Reading an antibody interface on a fungal DRBM domain

How can an antibody grip a surface that mixes greasy side chains and tyrosine rings with charges and exposed backbone? It must cover the nonpolar parts without leaving polar groups buried and unpaired. That is the problem on this largely helical face of a DRBM domain-containing protein from Agaricomycetes.

Target: MSQPSGYKMELNNYLQIRFRSTASLSWVYERVGPDHALQWTAIAYINNIEYGRGTNSQKGAAAEIAAYQTLVALSTSTS

Starting antibody Fv: VH: EVKLEESGAELVRPGASVTLSCAASGYTSTNYVVHWVKQPPVGGLEWIGTLFANLGKAAYNQNFKGRATLTADKSSSTAYMELRSLTSEDSAVYYCTRLRLFRDSSGNLNSLFYWGQGTSVTVSS VL: DIQMTQSPSSLSASLGGKVTITCQSSQDIGSMLGWYQHKPGKGPRLLIHYTSRLLPDIPSRFSGSGSGRDYSFSISNLEPEDTATYYCLQYYNPHLTFGAGTKLELK

This is the structural model for those sequences.
Amino acid sequence: MSQPSGYKMELNNYLQIRFRSTASLSWVYERVGPDHALQWTAIAYINNIEYGRGTNSQKGAAAEIAAYQTLVALSTSTS
Amino acid sequence: EVKLEESGAELVRPGASVTLSCAASGYTSTNYVVHWVKQPPVGGLEWIGTLFANLGKAAYNQNFKGRATLTADKSSSTAYMELRSLTSEDSAVYYCTRLRLFRDSSGNLNSLFYWGQGTSVTVSS
Amino acid sequence: DIQMTQSPSSLSASLGGKVTITCQSSQDIGSMLGWYQHKPGKGPRLLIHYTSRLLPDIPSRFSGSGSGRDYSFSISNLEPEDTATYYCLQYYNPHLTFGAGTKLELK
Repeated sequence: MSQPSGYKMELNNYLQIRFRSTASLSWVYERVGPDHALQWTAIAYINNIEYGRGTNSQKGAAAEIAAYQTLVALSTSTS
Repeated sequence: EVKLEESGAELVRPGASVTLSCAASGYTSTNYVVHWVKQPPVGGLEWIGTLFANLGKAAYNQNFKGRATLTADKSSSTAYMELRSLTSEDSAVYYCTRLRLFRDSSGNLNSLFYWGQGTSVTVSS
Repeated sequence: DIQMTQSPSSLSASLGGKVTITCQSSQDIGSMLGWYQHKPGKGPRLLIHYTSRLLPDIPSRFSGSGSGRDYSFSISNLEPEDTATYYCLQYYNPHLTFGAGTKLELK
């Protein structure tokens, strides 16, 4: 099964629609592990609070996981 | 408390389609993330797909891609799964579940899963 | 795809005893792992979420621990009602994946 995609784009779209800006969103990327098994960790922050984090061998896929978690948290917190 | 009510049991012929429903109550809900899973008679759960109701975006297990469609009616807080081209291997109990992720007042990450009671689907000739 | 490797596949244990079940994920899942109980004729009953947090009304004799890729679930003071099949699940990404299960029987 392939990794889901498009969540980073959807997160940007959500923030643009709701807040007219993505300024609340910031990213941190870390490389971890030995060179032959290198992993990327992506961390998404909303107003400097961690909302999502993902780890994957591909930087983009790590960001997709973090964006997914951030989207779920922002979406379910509006209730 | 959140309560998920799934539609009633289905008896269908091979090749047919079914549409299962999952209605939320007890929580003013946007119902943004719904997972659908299959419980065969033997073995554990198998993931079918996940719907972000607010975004209209779904992700599907490859085993069900092309045969399953996830939708939602936000005004009734009801999620739907259509499963097409049924075979006897699709006879199972199907569950909806909601995932809620949030940070509590202390800043700690929390998660909640709400489960429906299941819908039995029997495919027989 | 996040693969969940659960062991053992079955257990036999005595009333009042303790059992431990493990799950290993194919990658770090950030402690976004739950444990559920399944009995024939009943729906899944989620016991633990976020690795170690009990759901409401779940007795404290159920417990979970772990991090990264390695997770454990234990039942102490086993009671007859604990006869069931137990599964781990990860919800780190939308592709939910599940362990193959552990069937627990009490003597």

All structures and changes in binding here are computed, and none has been checked by measurement. Numbering runs sequentially along each chain, not by an antibody scheme. Antibody residues are marked heavy or light, and unmarked ones belong to the target. Each mutant is built on and compared with the template, the best design so far.

1. Do heavy Y27->R, N54->D and L101->D help or hurt? Prediction: They hurt. Heavy Y27 and N54 only graze the target, but heavy L101, in CDR-H3, rests on V72 and hydrogen-bonds to T76 through its backbone. The mutant cannot be placed reliably. A carboxylate probably suits that nonpolar spot poorly, though the other swaps may contribute.

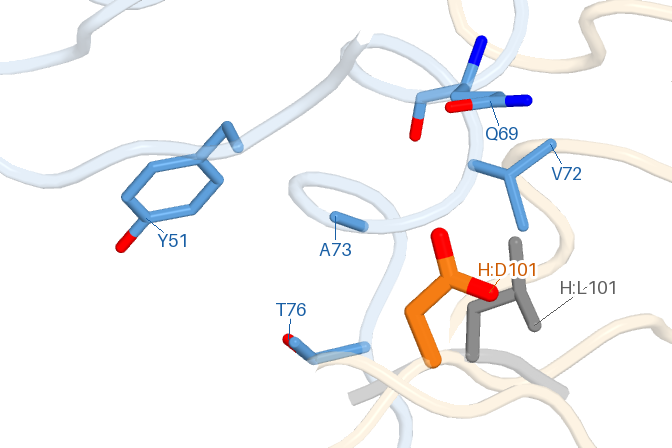
Heavy L101->D near V72, A73 and T76, with the old side chain gray, the new one orange and target residues blue. Only one of the repeated predictions is pictured each time, with dashes for its possible hydrogen bonds; only those that persist from model to model count as bonds in the text.

2. Does the mutant with heavy R100->T and N110->P plus light M32->W and L55->Q bind more tightly than the template? Prediction: No, less tightly. In the template, heavy R100 lies against T76 and light M32 against Q69, while the other two make no lasting contact. Shortening one contact residue and enlarging another may spoil the fit, but the mutant's pose is too uncertain to tell.

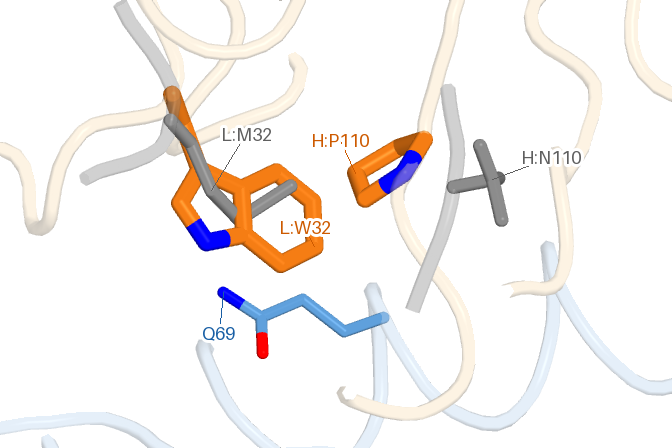
Light M32->W and heavy N110->P, shown with Q69.

3. Would heavy T30->N and R103->K with light M32->T count as affinity-maturing? Prediction: No, they erode affinity. Heavy T30 has no steady partner, but heavy R103 leans on I49 and hydrogen-bonds to the E50 backbone. Lysine keeps the charge without arginine's flat, multi-donor tip, and threonine may fall short of Q69. Both are guesses, as no dependable pose emerges.

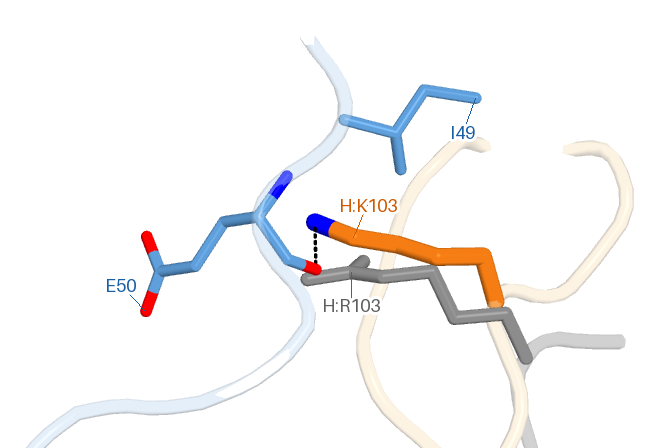
Heavy R103->K beside I49 and E50.

4. Assume heavy Y27->H and Y32->I and light N93->E are introduced. Is binding expected to drop? Prediction: Yes, it drops. The CDR-H1 tyrosines only brush the helix around T76, and light N93 brushes Y68. The mutant's placement is uncertain, and such faint contacts do not explain the loss.

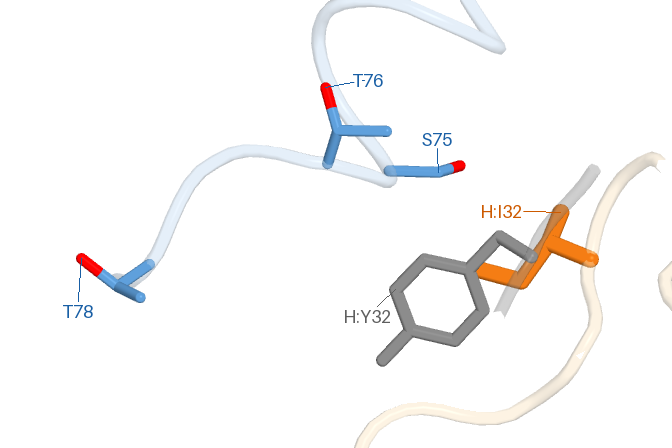
Heavy Y32->I near S75, T76 and T78.

5. Do heavy N31->D, K57->F, L99->V and N108->Y improve binding? Prediction: Yes. Heavy 31, previously without a steady partner, now forms a salt bridge with R18. In CDR-H2, heavy 57 gives up a hydrogen bond to the S5 backbone, keeps Y7 and adds packing on E10. Heavy 99 remains marginal, and heavy 108 has no stable contact. The charge pair and the ring against Y7 are plausible causes, though neither is isolated. All four swaps enter the template.

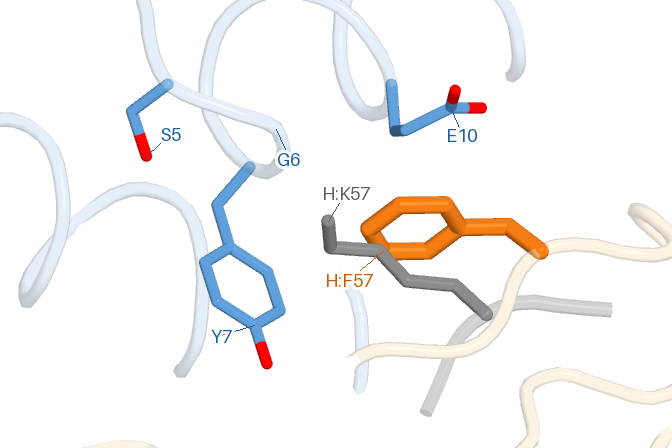
Heavy K57->F beside S5, Y7 and E10.

6. Do heavy F57->Y and R103->K with light Y92->T and P94->W help or hurt? Prediction: They hurt. In CDR-L3, light Y92 covers I65 and hydrogen-bonds to the T55 backbone, which threonine is probably too short to reach. Tryptophan may crowd Y7 and Y68, where light P94 sits. The heavy swaps also alter contacts, with Y7 and E10 and with E50 and Y51, and without a trustworthy pose the cause stays open.

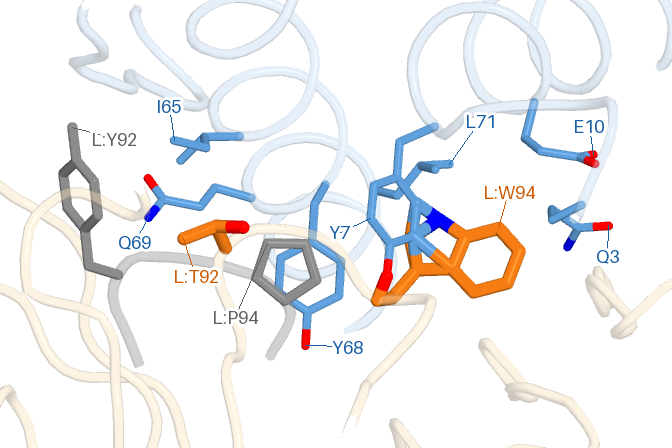
Light P94->W and Y92->T, shown with Y7, I65, Y68 and Q69.

7. Does the mutant with heavy F52->V, N54->A and L109->P plus light Y92->D bind more tightly than the template? Prediction: No, much less tightly. Heavy F52 fills a hydrophobic patch formed by Y7, Y68, L71 and V72, heavy L109 meets Q69, and heavy N54 is peripheral. No convincing complex results. Removing both the heavy F52 and light Y92 rings likely strips away much of the packing.

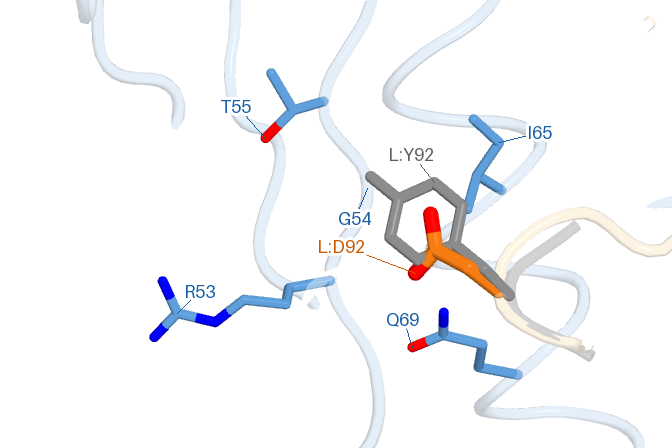
Light Y92->D near T55, I65 and Q69, with the mutant laid onto the template's pose.

8. Would heavy F57->K and V99->L with light L55->Q count as affinity-maturing? Prediction: No, they erode affinity. The heavy swaps restore starting residues, and the pose becomes doubtful. Heavy V99 only skims V72 and T76, and light L55 has no steady contact, so losing the ring on Y7 and E10 is the likeliest explanation.

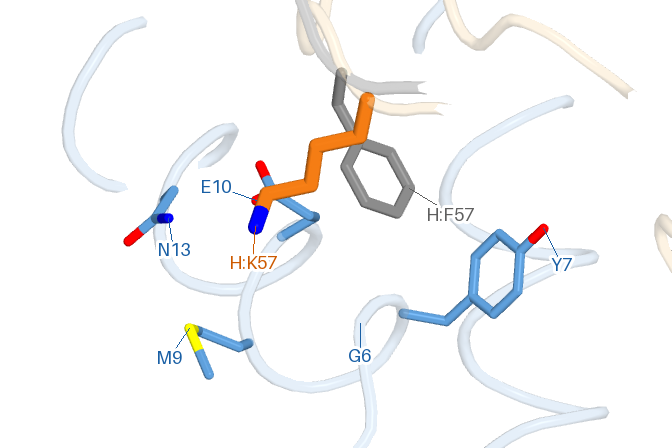
Heavy F57->K near Y7 and E10, with the mutant laid onto the template's pose.

9. Assume heavy N110->P and light Y91->N and P94->E are introduced. Is binding expected to drop? Prediction: No, it rises sharply. Light E94 keeps proline's packing on Y7 and Y68 and adds a hydrogen bond to Y7. Heavy P110 gains contact with V72, while light 91 still just grazes Y68.

Other contacts shift too. Heavy V99 settles on V72, heavy V33 moves from T76 to S75, and heavy Y32 forms a backbone-to-backbone hydrogen bond with S75. Heavy L101 loses V72 and its hydrogen bond to T76. The gain may reflect this overall reseating, and heavy P110 did not rescue mutant 2. All three swaps join the template.

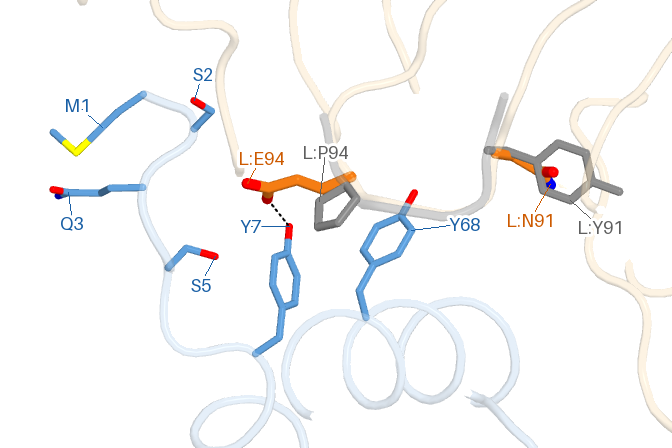
Light P94->E and Y91->N, shown with S5, Y7 and Y68.

10. Do heavy L55->D and P110->A with light N93->Y improve binding? Prediction: No, they make it far worse. Heavy L55 sits on Y14 and L71, where a charge is probably costly. Alanine offers V72 less surface than proline does, and tyrosine adds bulk where light N93 skims I65 and Y68. The mutant's position is unresolved, so these remain inferences.

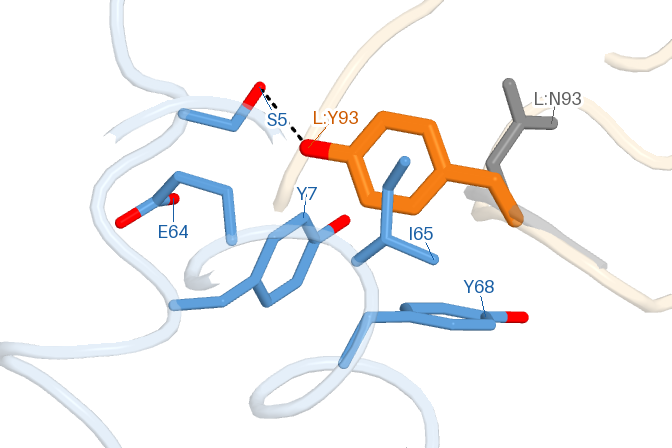
Light N93->Y near Y7, I65 and Y68.

11. Do light M32->I, H95->T and L96->P help or hurt? Prediction: They hurt. Isoleucine only brushes Q69, where methionine packs. Light 95 still has no steady contact, and light 96 still grazes Y68. Light N91 gains a hydrogen bond to Y68 and light N93 packs on I65, but light E94 loses its bond to Y7. The new proline may reshape CDR-L3 at that bond's expense.

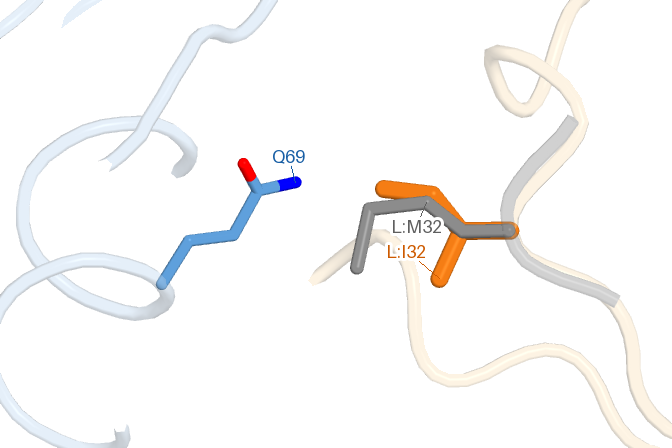
Light M32->I beside Q69.

12. Does the mutant with heavy D31->Y, F57->R and P110->L bind more tightly than the template? Prediction: No, much less tightly. These swaps remove the acid paired with R18, the ring on Y7 and E10, and the proline on V72. Arginine could in principle pair with E10, but no credible pose appears, and the losses cannot be separated.

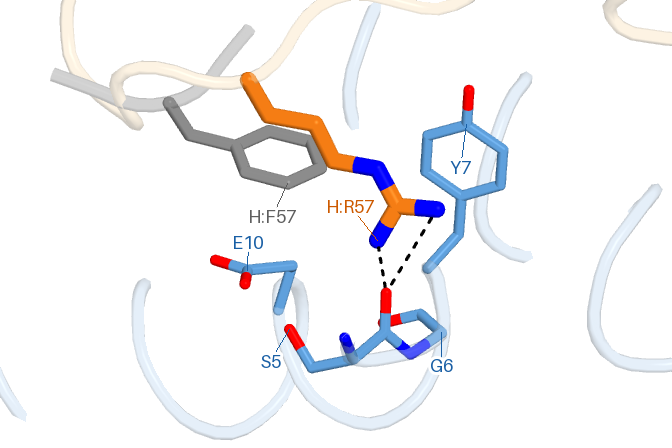
Heavy F57->R near Y7 and E10.

13. Would heavy D31->Q, L101->H and Y108->W with light E94->L count as affinity-maturing? Prediction: No, they erode affinity severely. The antibody docks differently. Heavy 101 moves from A73 and T76 to Y68, heavy 108 from Y51 to Q69 and V72, and light L94 lies on G6, Y7 and E10. The new contacts apparently fail to make up for the lost R18 salt bridge and Y7 hydrogen bond.

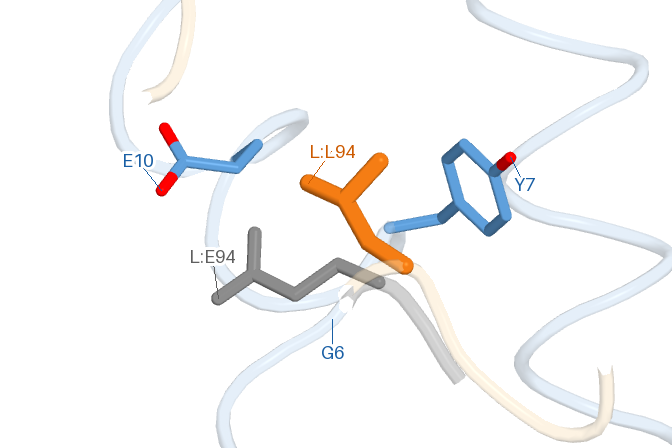
Light E94->L near G6, Y7 and E10, with the template laid onto the new pose.

14. Assume heavy F57->K, V99->L and Y108->N and light E94->P are introduced. Is binding expected to drop? Prediction: Yes, steeply. All four restore starting residues, and the pose is no longer well defined. In the template, heavy F57 and light E94 both hold Y7, heavy V99 packs on V72 and T76, and heavy Y108 meets Y51. The retained heavy D31, heavy P110 and light N91 seem insufficient without them.

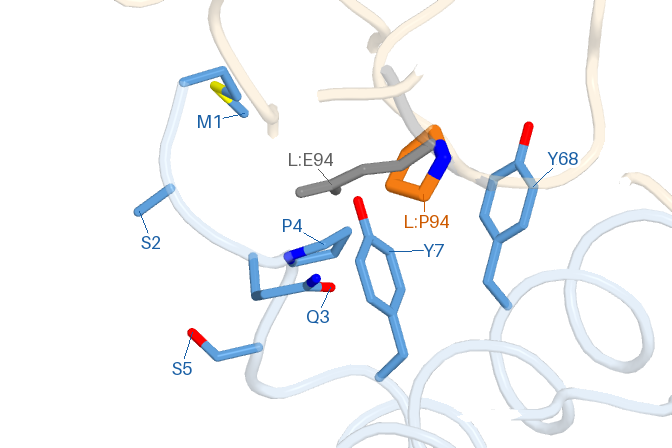
Light E94->P near S5, Y7 and Y68.

15. Do heavy S29->G, D31->T and F57->T with light Y92->E improve binding? Prediction: No, they make it far worse. Heavy 29 stays unengaged, heavy T31 loses the salt bridge, and heavy T57 keeps E10 but not Y7. Light E92 retains I65 and its backbone bond to Q69, but loses G54 and T55. Reaching that strand seems to take tyrosine's length and hydroxyl.

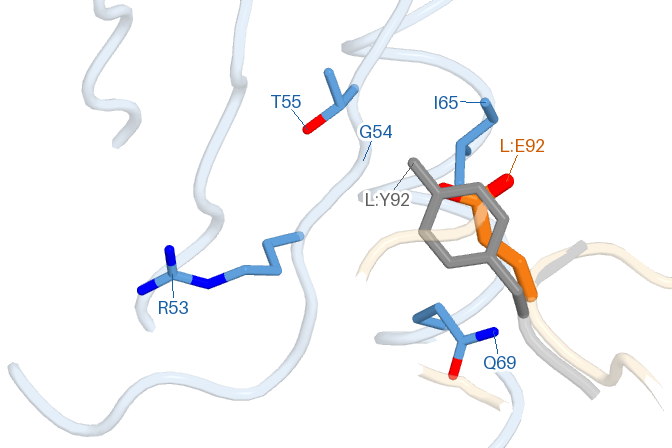
Light Y92->E near G54, T55, I65 and Q69.

16. Do heavy F52->A and F57->H with light Y92->F and E94->L help or hurt? Prediction: They hurt badly. The binding mode changes, and heavy 52, heavy 57 and light 94 all leave Y7, landing along the helix from Y68 to A73. Light F92 lacks the hydroxyl to bond with T55 and merely grazes E10. Several anchors probably fail together.

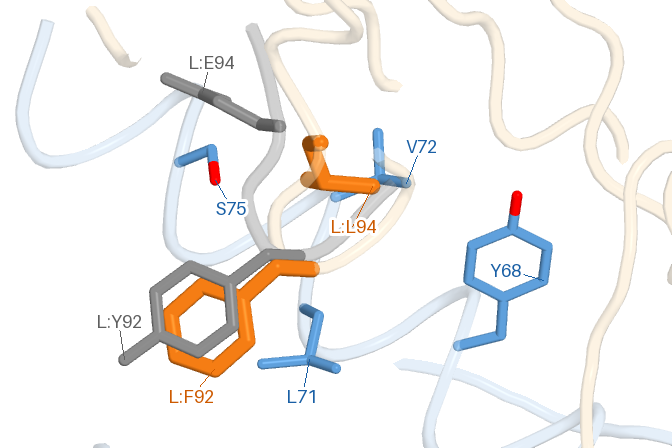
Light E94->L and Y92->F, shown with Y68, L71, V72 and S75, with the template laid onto the new pose.

17. Does the mutant with heavy D31->S, V33->H and L55->K plus light E94->I bind more tightly than the template? Prediction: No, much less tightly. Serine cannot form the R18 salt bridge, and isoleucine's side chain cannot hydrogen-bond to Y7. Histidine may crowd S75, where heavy V33 fits, and lysine brings charge to the spot beside Y14 and L71. No reliable pose is available to test these ideas.

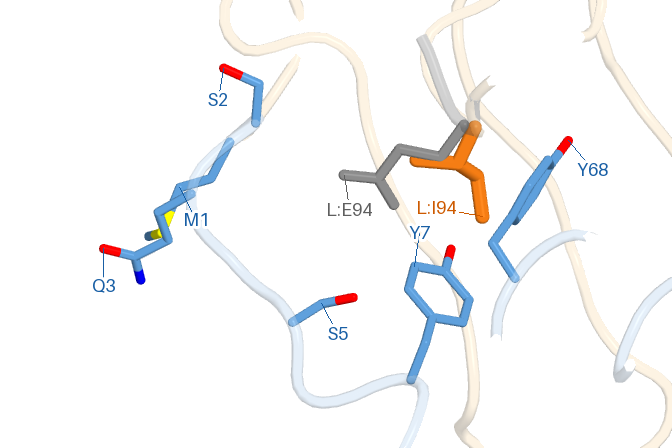
Light E94->I near Y7 and Y68, with the mutant laid onto the template's pose.

The best design is mutant 9, predicted to bind far better than the start and with a confidently modelled interface. It carries heavy N31->D, K57->F, L99->V, N108->Y and N110->P, and light Y91->N and P94->E.

Final antibody Fv: VH: EVKLEESGAELVRPGASVTLSCAASGYTSTDYVVHWVKQPPVGGLEWIGTLFANLGFAAYNQNFKGRATLTADKSSSTAYMELRSLTSEDSAVYYCTRVRLFRDSSGYLPSLFYWGQGTSVTVSS VL: DIQMTQSPSSLSASLGGKVTITCQSSQDIGSMLGWYQHKPGKGPRLLIHYTSRLLPDIPSRFSGSGSGRDYSFSISNLEPEDTATYYCLQNYNEHLTFGAGTKLELK

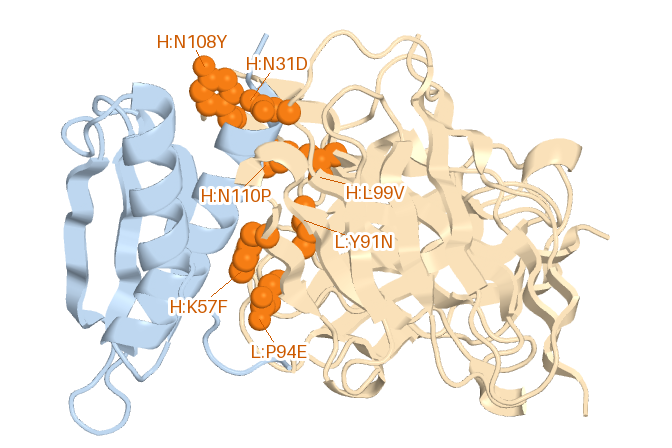
The final complex, with the target pale blue, the antibody pale orange and side chains that differ from the start as orange spheres.

What does this target want? Every mutant combines swaps, so preferences at single positions are inferred. The predictions favor a nonpolar center: phenylalanines at heavy 52 and 57 around Y7, leucine at heavy 55 on Y14 and L71, and compact heavy V99 and P110 on V72. Heavy V33, L101 and Y108 and light M32 extend the packing.

Around that center, they favor matched polar groups: aspartate at heavy 31 for R18, glutamate at light 94 for Y7, and tyrosine at light 92 for the T55 backbone. They disfavor shrinking the aromatic anchors, putting charge at heavy 55, 57 or 101, and trading either acid for an uncharged side chain.